Designing a nanobody against TusB

How does a nanobody cover an oily surface without burying the polar groups scattered across it unpaired? That is the problem posed by this face of TusB, a sulfurtransferase complex subunit from Actinomycetota, where helices and strands mix aliphatic side chains with tyrosines, threonines and acids. Nothing here is measured in a lab: every structure and every outcome is a computed prediction.

The target: MATVCLSALPSGDTMRRNRLLNLTRSLASKDNVSLVLYGDGVYNLINGSQAAAEMAEAPVTIYAIAEDIELRGLAGKIVSQAQQVDYGKVVDLVMEADHTITGL

The starting nanobody: EVQLVESGGGLVQPGGSLRLSCTTSTSSYDSLYTGWYRQAPGKQRELVASIFYGDVKKYADSMKGRFTISRDNARNTVFLEMNNLTTEDTAVYYCNAILENAAFRVPLYWGQGTQVTVSS

The predicted pose of the binder on its target:
Amino acid sequence: MATVCLSALPSGDTMRRNRLLNLTRSLASKDNVSLVLYGDGVYNLINGSQAAAEMAEAPVTIYAIAEDIELRGLAGKIVSQAQQVDYGKVVDLVMEADHTITGL
Amino acid sequence: EVQLVESGGGLVQPGGSLRLSCTTSTSSYDSLYTGWYRQAPGKQRELVASIFYGDVKKYADSMKGRFTISRDNARNTVFLEMNNLTTEDTAVYYCNAILENAAFRVPLYWGQGTQVTVSS
């Protein structure tokens, strides 16, 4: 089964990030899990940050929205573990997934 | 229960315009994603336009420049403005949505569709 998790969590909110990562680990034991960071969520993927190190350890495929990266001036600053994609890819992921989880 | 309701379809002459509406039955959830799709008889359903978090908009290449997607949060409504319509735009138009702050396992919600017919 495939699950897509969508999150715009602030990079400074360590408690929300810990909860998100614990959820993804739990889901990944049974499902193929994709994590899509959008909006301000892309700040969690800045190369060299603690948040990015924690995200890179998650057993999931990580996507980051290229439009949100560009709007925030983060071109070239995102860890390579995150696949930079457009919103069309997100629509594809949601349409193909068995479950979609938001509000993370 | 959440329902999506499409409206604004109808009969229009070539070159004309229509505005479709996709309204969520509840104000309790904001839309993370709303997509407009269409299906003509004998064809596969195809994406027309979508609007995502932060008002990021995408259009199918063939619709670019003629169709505009927009959102009115006060009305819990996403609009599709269709201009310069041709007979090739005749189809049933559907909206779907993903809502924020939904339960742990949230389905993709679909509307019932609204017919658009372009003919002289």

Numbering is sequential along each chain, with no antibody scheme. Target residues are labelled as such; all others are the binder's. Each candidate is made from the running best, and its mutations are dropped unless it takes over that role.

1. Q: In CDR2, F52 packs on target Y87 and V90, and Y53 on target Y38 and G39; in CDR3, L99 hydrogen-bonds to the backbone of target T102 or through its own. Do F52→Y, Y53→F and L99→I reduce the hold on the target? A: Yes, the predicted hold is reduced. No reliable pose emerges, so we cannot say which of these conservative changes matters.

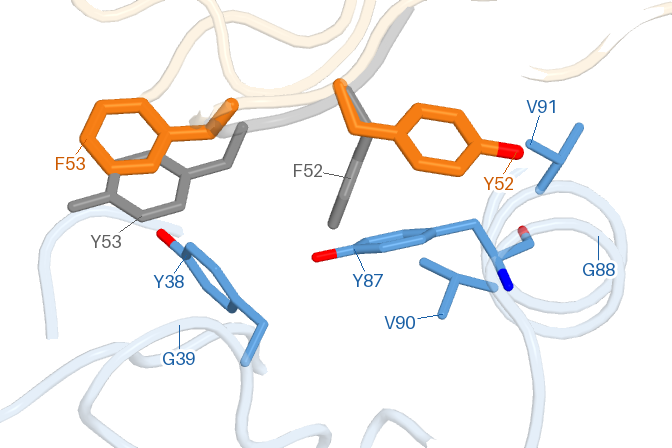
F52→Y and Y53→F laid onto the earlier pose near target Y38 and Y87, with old side chains gray, new ones orange and target residues blue. Only one of the repeated predictions is pictured each time, with dashes for its possible hydrogen bonds; the text follows the consensus of the predictions, so the two can differ.

2. Q: A102 in CDR3 only grazes target T102. Does A102→S give the target a stronger partner? A: No, a computationally equivalent one. Serine just brushes target G103, so its hydroxyl probably finds little to do. Alanine stays.

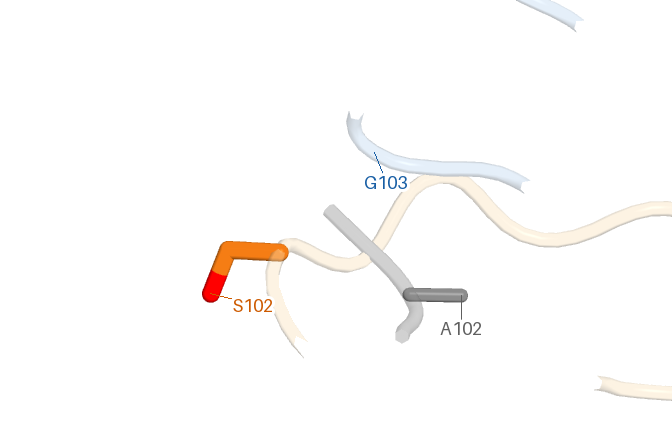
A102→S beside target G103, with the old binder laid onto the new pose.

3. Q: Y53 lies against target Y38 and G39. Does Y53→D alone damage the interface? A: Yes, predicted binding suffers, and the placement becomes uncertain. A short, charged side chain is probably a poor substitute for a ring covering this patch.

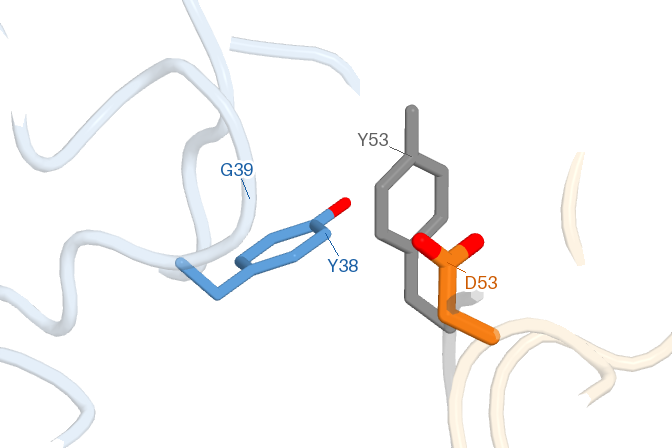
Y53→D near target Y38 and G39.

4. Q: L32 in CDR1 packs on target L6, Y38 and T102, while F52 and Y53 rest on the target's two tyrosines. With L32→F, F52→P and Y53→F, is the binder stronger or weaker? A: Weaker, by prediction, with no dependable pose. Phenylalanine could crowd position 32, and proline could distort CDR2, but neither is tested alone.

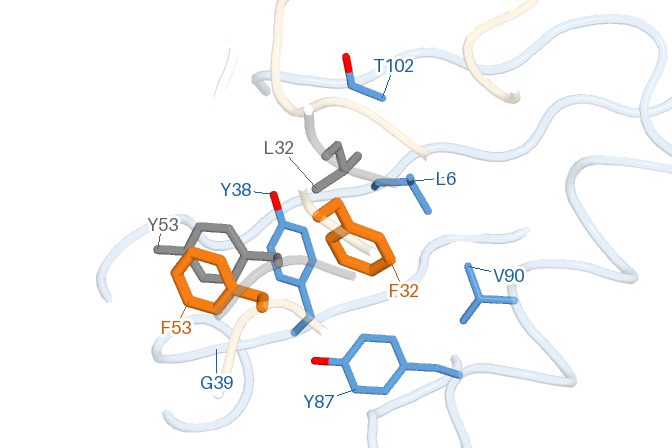
L32→F and Y53→F among target L6, Y38, G39 and T102.

5. Q: Y53 contacts target Y38, L99 has a backbone hydrogen bond with target T102, and R105 both packs against and hydrogen-bonds to target H99. Do Y53→L, L99→I and R105→Y loosen the hold? A: Yes, the computed hold slackens, and the binder has no clear position. Losing arginine's hydrogen bond may contribute, though the other mutations are suspects too.

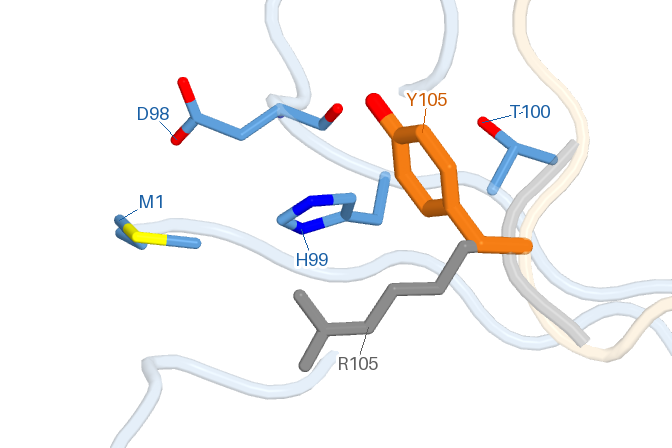
R105→Y laid onto the earlier pose near target H99 and T100.

6. Q: L32 touches target L6, Y38 and T102, and I98 in CDR3 touches target V94. Do L32→I and I98→L make a stronger partner? A: Yes, a stronger one is predicted, and it becomes the running best. I32 keeps the same neighbours, while L98 adds target L6. V56 gains target E67, although F52 loses target V90 and W110 loses target M95. Moving the branch points plausibly improves the hydrophobic fit; the credit belongs to the pair.

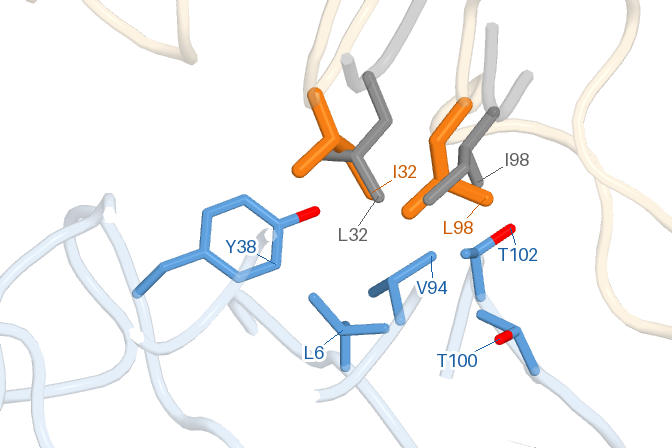
L32→I and I98→L among target L6, Y38, V94 and T102.

7. Q: Y53 covers target Y38 and G39, and L98 sits against target L6 and V94. Do Y53→M and L98→E harm the interface? A: Yes, predicted binding suffers badly, leaving no trustworthy pose. Burying a carboxylate between oily side chains is a likely cost, although the ring at 53 also goes.

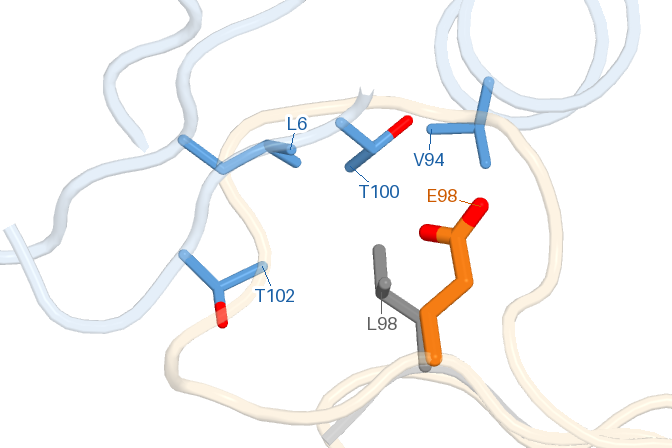
L98→E laid onto the earlier pose near target L6 and V94.

8. Q: F52 now packs on target Y87 and V91, A103 skims target I101 and T102, and R105 leans on target H99. Which describes F52→W with A103→L and R105→I: stronger or weaker? A: A weaker predicted binder. Yet W52 adds target V90, L103 meets target L104, and I105 adds target I101. These extra contacts do not explain the decline.

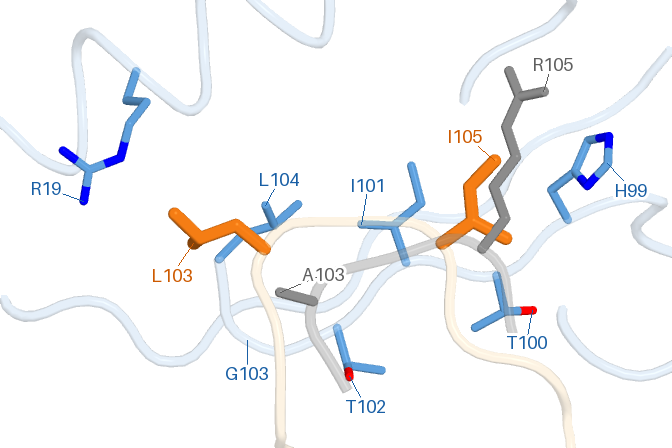
R105→I and A103→L near target H99, I101 and L104.

9. Q: Y33 in CDR1 packs on target V91. Does Y33→A reduce the hold? A: No, the predicted hold becomes much firmer, giving a new running best. The binder shifts: A33, L47 and S50 all meet target Y87, and F52 reaches target Y38. Meanwhile I32 leaves target T102, and Y53 leaves target Y38 and G39. The large ring probably obstructed a closer fit around target Y87.

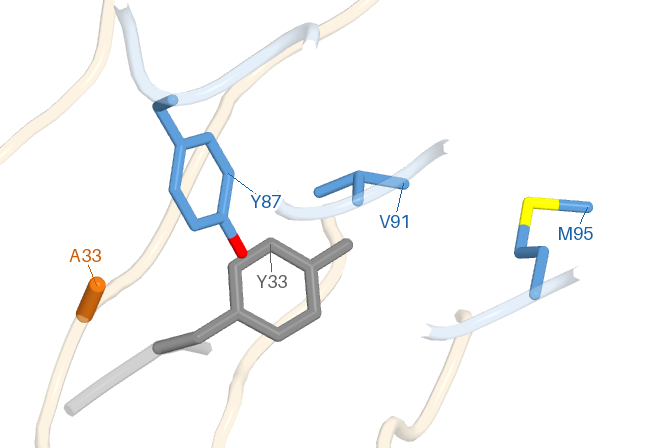
Y33→A near target Y87, V91 and M95.

10. Q: G35 grazes target Y87, N96 packs on and hydrogen-bonds to that tyrosine, and E100 packs on target T102. Do G35→N, N96→D and E100→D yield a stronger partner? A: No, a far weaker one in the model. D100 hydrogen-bonds to target Y38 and the backbone of target G103, but the pose moves, and A33, L47, S50 and residue 96 all lose target Y87. N35 and D96 merely brush target V91 and M95, respectively. The new bonds apparently cannot repay the lost enclosure.

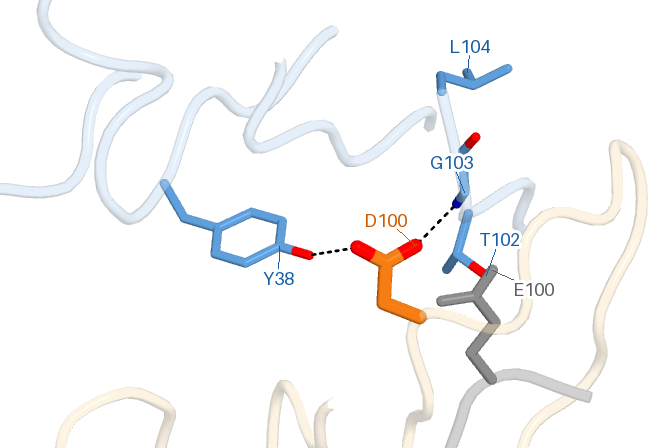
E100→D near target Y38, T102 and G103.

11. Q: L98 now packs on target Y87 and V94, and E100 on target T102. Do L98→S and E100→G damage the interface? A: Yes, severely by prediction, and no convincing pose remains. Both remove carbon that lay against the target, and glycine may also loosen CDR3.

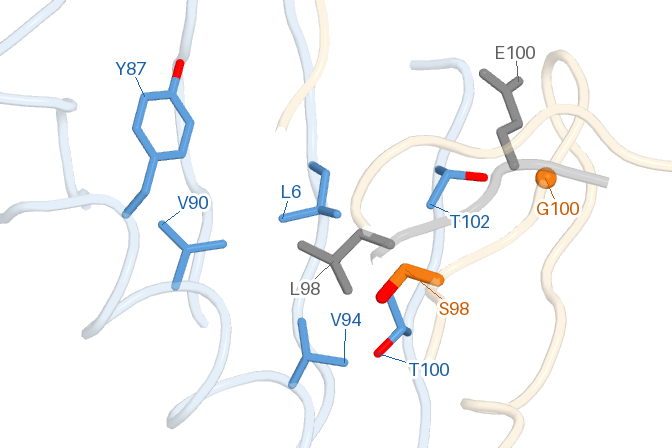
L98→S and E100→G near target Y87, V94 and T102.

12. Q: Take E100 by itself, still against target T102. Is the E100→S variant stronger or weaker? A: Much weaker, as computed. Serine hardly reaches that threonine. F104 loses its backbone bond to target T102 and its contact with target L104, and F52 loses target Y38, despite new contacts from N101, P107 and L108. Glutamate's length may help seat the loop, which would also fit the shorter aspartate and glycine variants.

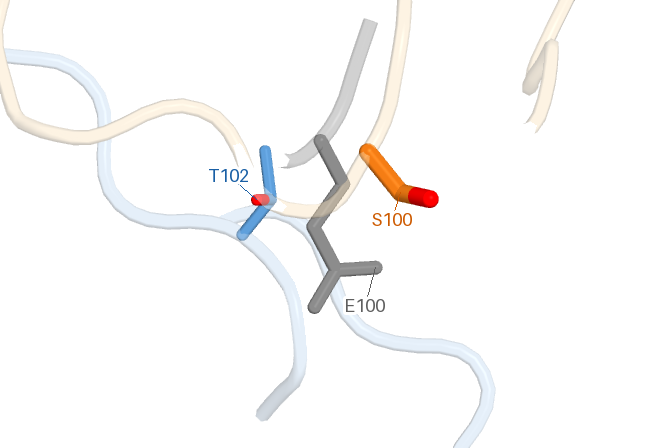
E100→S beside target T102.

13. Q: T34 grazes target Y87; F52 packs on target Y38, I65 and Y87; F104 touches target L104 and pairs backbones with target T102. Do T34→S, F52→W and F104→G weaken the hold? A: No, the modelled hold tightens, and all three enter the running best. S34 remains peripheral, W52 adds target V90, and G104 gains another backbone-mediated bond with target T102. L108 picks up target V91, while K58 loses its salt bridge to target E67. A broader ring and a more pliable backbone may both help, but tryptophan also appears in candidate 8, so it is no guarantee.

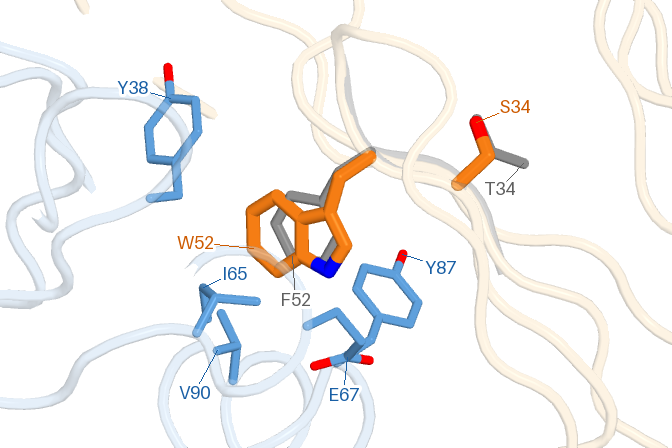
F52→W and T34→S near target Y38, I65, Y87 and V90.

14. Q: V106 packs on target L6, I101 and T102 and pairs backbones with target T100; L108 packs on target V91, V94 and M95. Do V106→I and L108→Y give a stronger partner? A: No, a far weaker one is expected, without a credible pose. Both side chains grow where the fit is probably already snug.

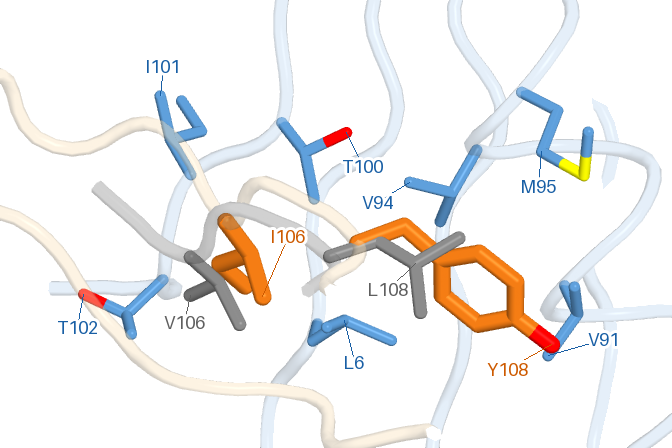
V106→I and L108→Y laid onto the earlier pose near target L6, V94, M95 and T102.

15. Q: I32 rests on target Y38, S50 rests on target Y87, and A97 barely reaches that same Y87. Do I32→N, S50→Y and A97→I hurt the interface? A: Yes, predicted binding falls sharply and the pose is unresolved. Added bulk may crowd target Y87, while asparagine makes a hydrophobic contact polar; we cannot separate these effects.

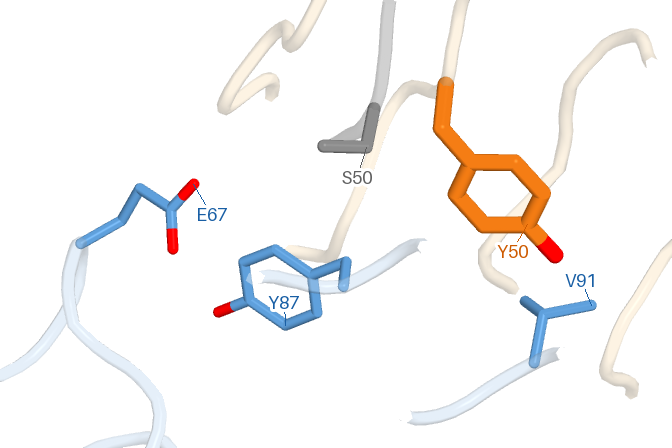
S50→Y near target E67, Y87 and V91.

16. Q: G35 makes only glancing contact with target Y87. Does G35→D alone make the binder stronger or weaker? A: Far weaker in the prediction, with no settled pose. Glycine's value may be the space it leaves for that ring, consistent with the asparagine variant in candidate 10.

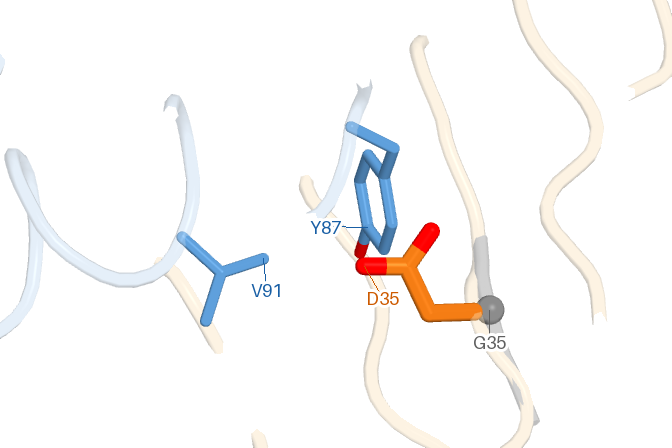
G35→D laid onto the earlier pose near target Y87 and V91.

17. Q: N96 packs on and hydrogen-bonds to target Y87, and G104 bonds through its backbone to target T102. Do N96→L and G104→F reduce the hold? A: Yes, the computed hold is greatly reduced, and placement is unreliable. Leucine cannot make asparagine's side-chain hydrogen bonds. Since earlier running bests tolerate F104, position 96 is the likelier cause, though it is not isolated.

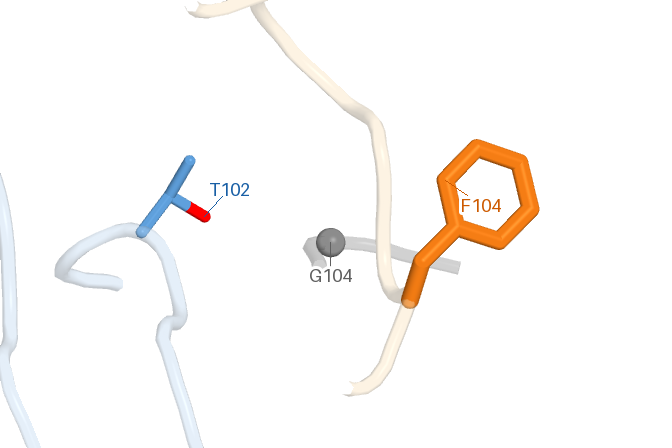
G104→F laid onto the earlier pose beside target T102.

18. Q: A33 packs on target Y87, and S34 skims it. Do A33→Y and S34→T, restoring the starting residues, make a stronger partner? A: No, a much weaker predicted one, lacking a clear pose. Candidate 9 suggests that the returning tyrosine fills space needed by target Y87.

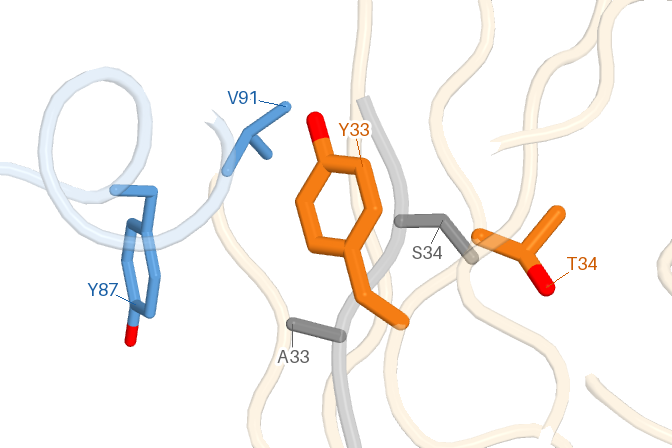
A33→Y and S34→T near target Y87 and V91.

19. Q: S50 and N96 both pack on target Y87, and N96 also hydrogen-bonds to it. Do S50→T and N96→D damage the interface? A: Yes, predicted binding suffers greatly. Both new residues keep those contacts, though L108 loses target V94 and W110 loses target M95. The contacts hardly explain so large a drop; a buried charge or an extra methyl group may be responsible.

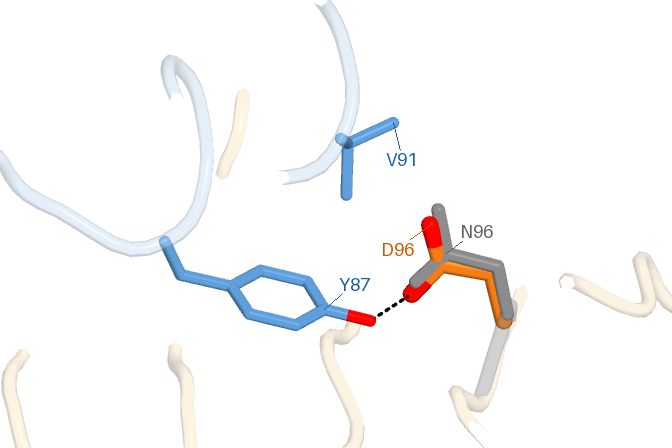
N96→D near target Y87 and V91.

The overall best is candidate 13, carrying L32→I, Y33→A, T34→S, F52→W, I98→L and F104→G. Its interface is confidently modelled, and it is predicted to bind far better than the starting nanobody.

Its sequence: EVQLVESGGGLVQPGGSLRLSCTTSTSSYDSIASGWYRQAPGKQRELVASIWYGDVKKYADSMKGRFTISRDNARNTVFLEMNNLTTEDTAVYYCNALLENAAGRVPLYWGQGTQVTVSS

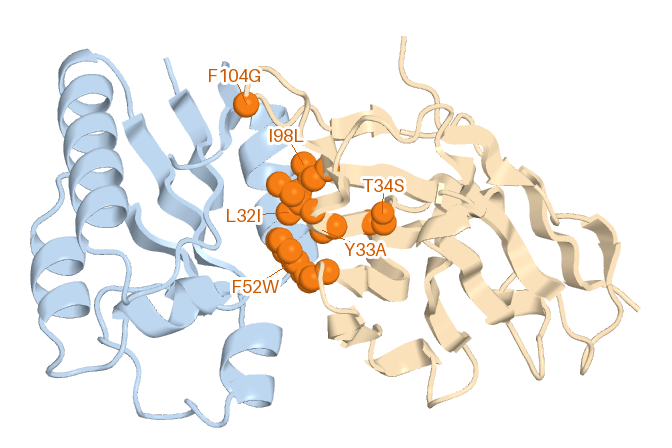
The final complex, with the target pale blue, the binder pale orange and side chains that differ from the start as orange spheres.

What, then, does this target want? The predictions favor room around target Y87: small residues at 33, 35 and 50, a neutral hydrogen-bonding asparagine at 96, and a large aromatic at 52 that also spans target Y38, I65 and V90. They favor moderately sized aliphatic side chains at 32, 98, 106 and 108, covering target Y38, L6 and the helix bearing target V91, V94 and M95, with W110 alongside. At the target's strand, they favor a long glutamate at 100 and backbone pairing from G104 and V106 to target T102 and T100. V56 and K58 cover the acidic rim at target E67 and D86.

The clearest things to avoid, on these predictions, are tyrosine at 33, aspartate at 35 or 53, and serine at 100, each tested against a single alternative. Combined mutations also caution against acids at 96 or 98 and extra bulk at 50, 106 or 108.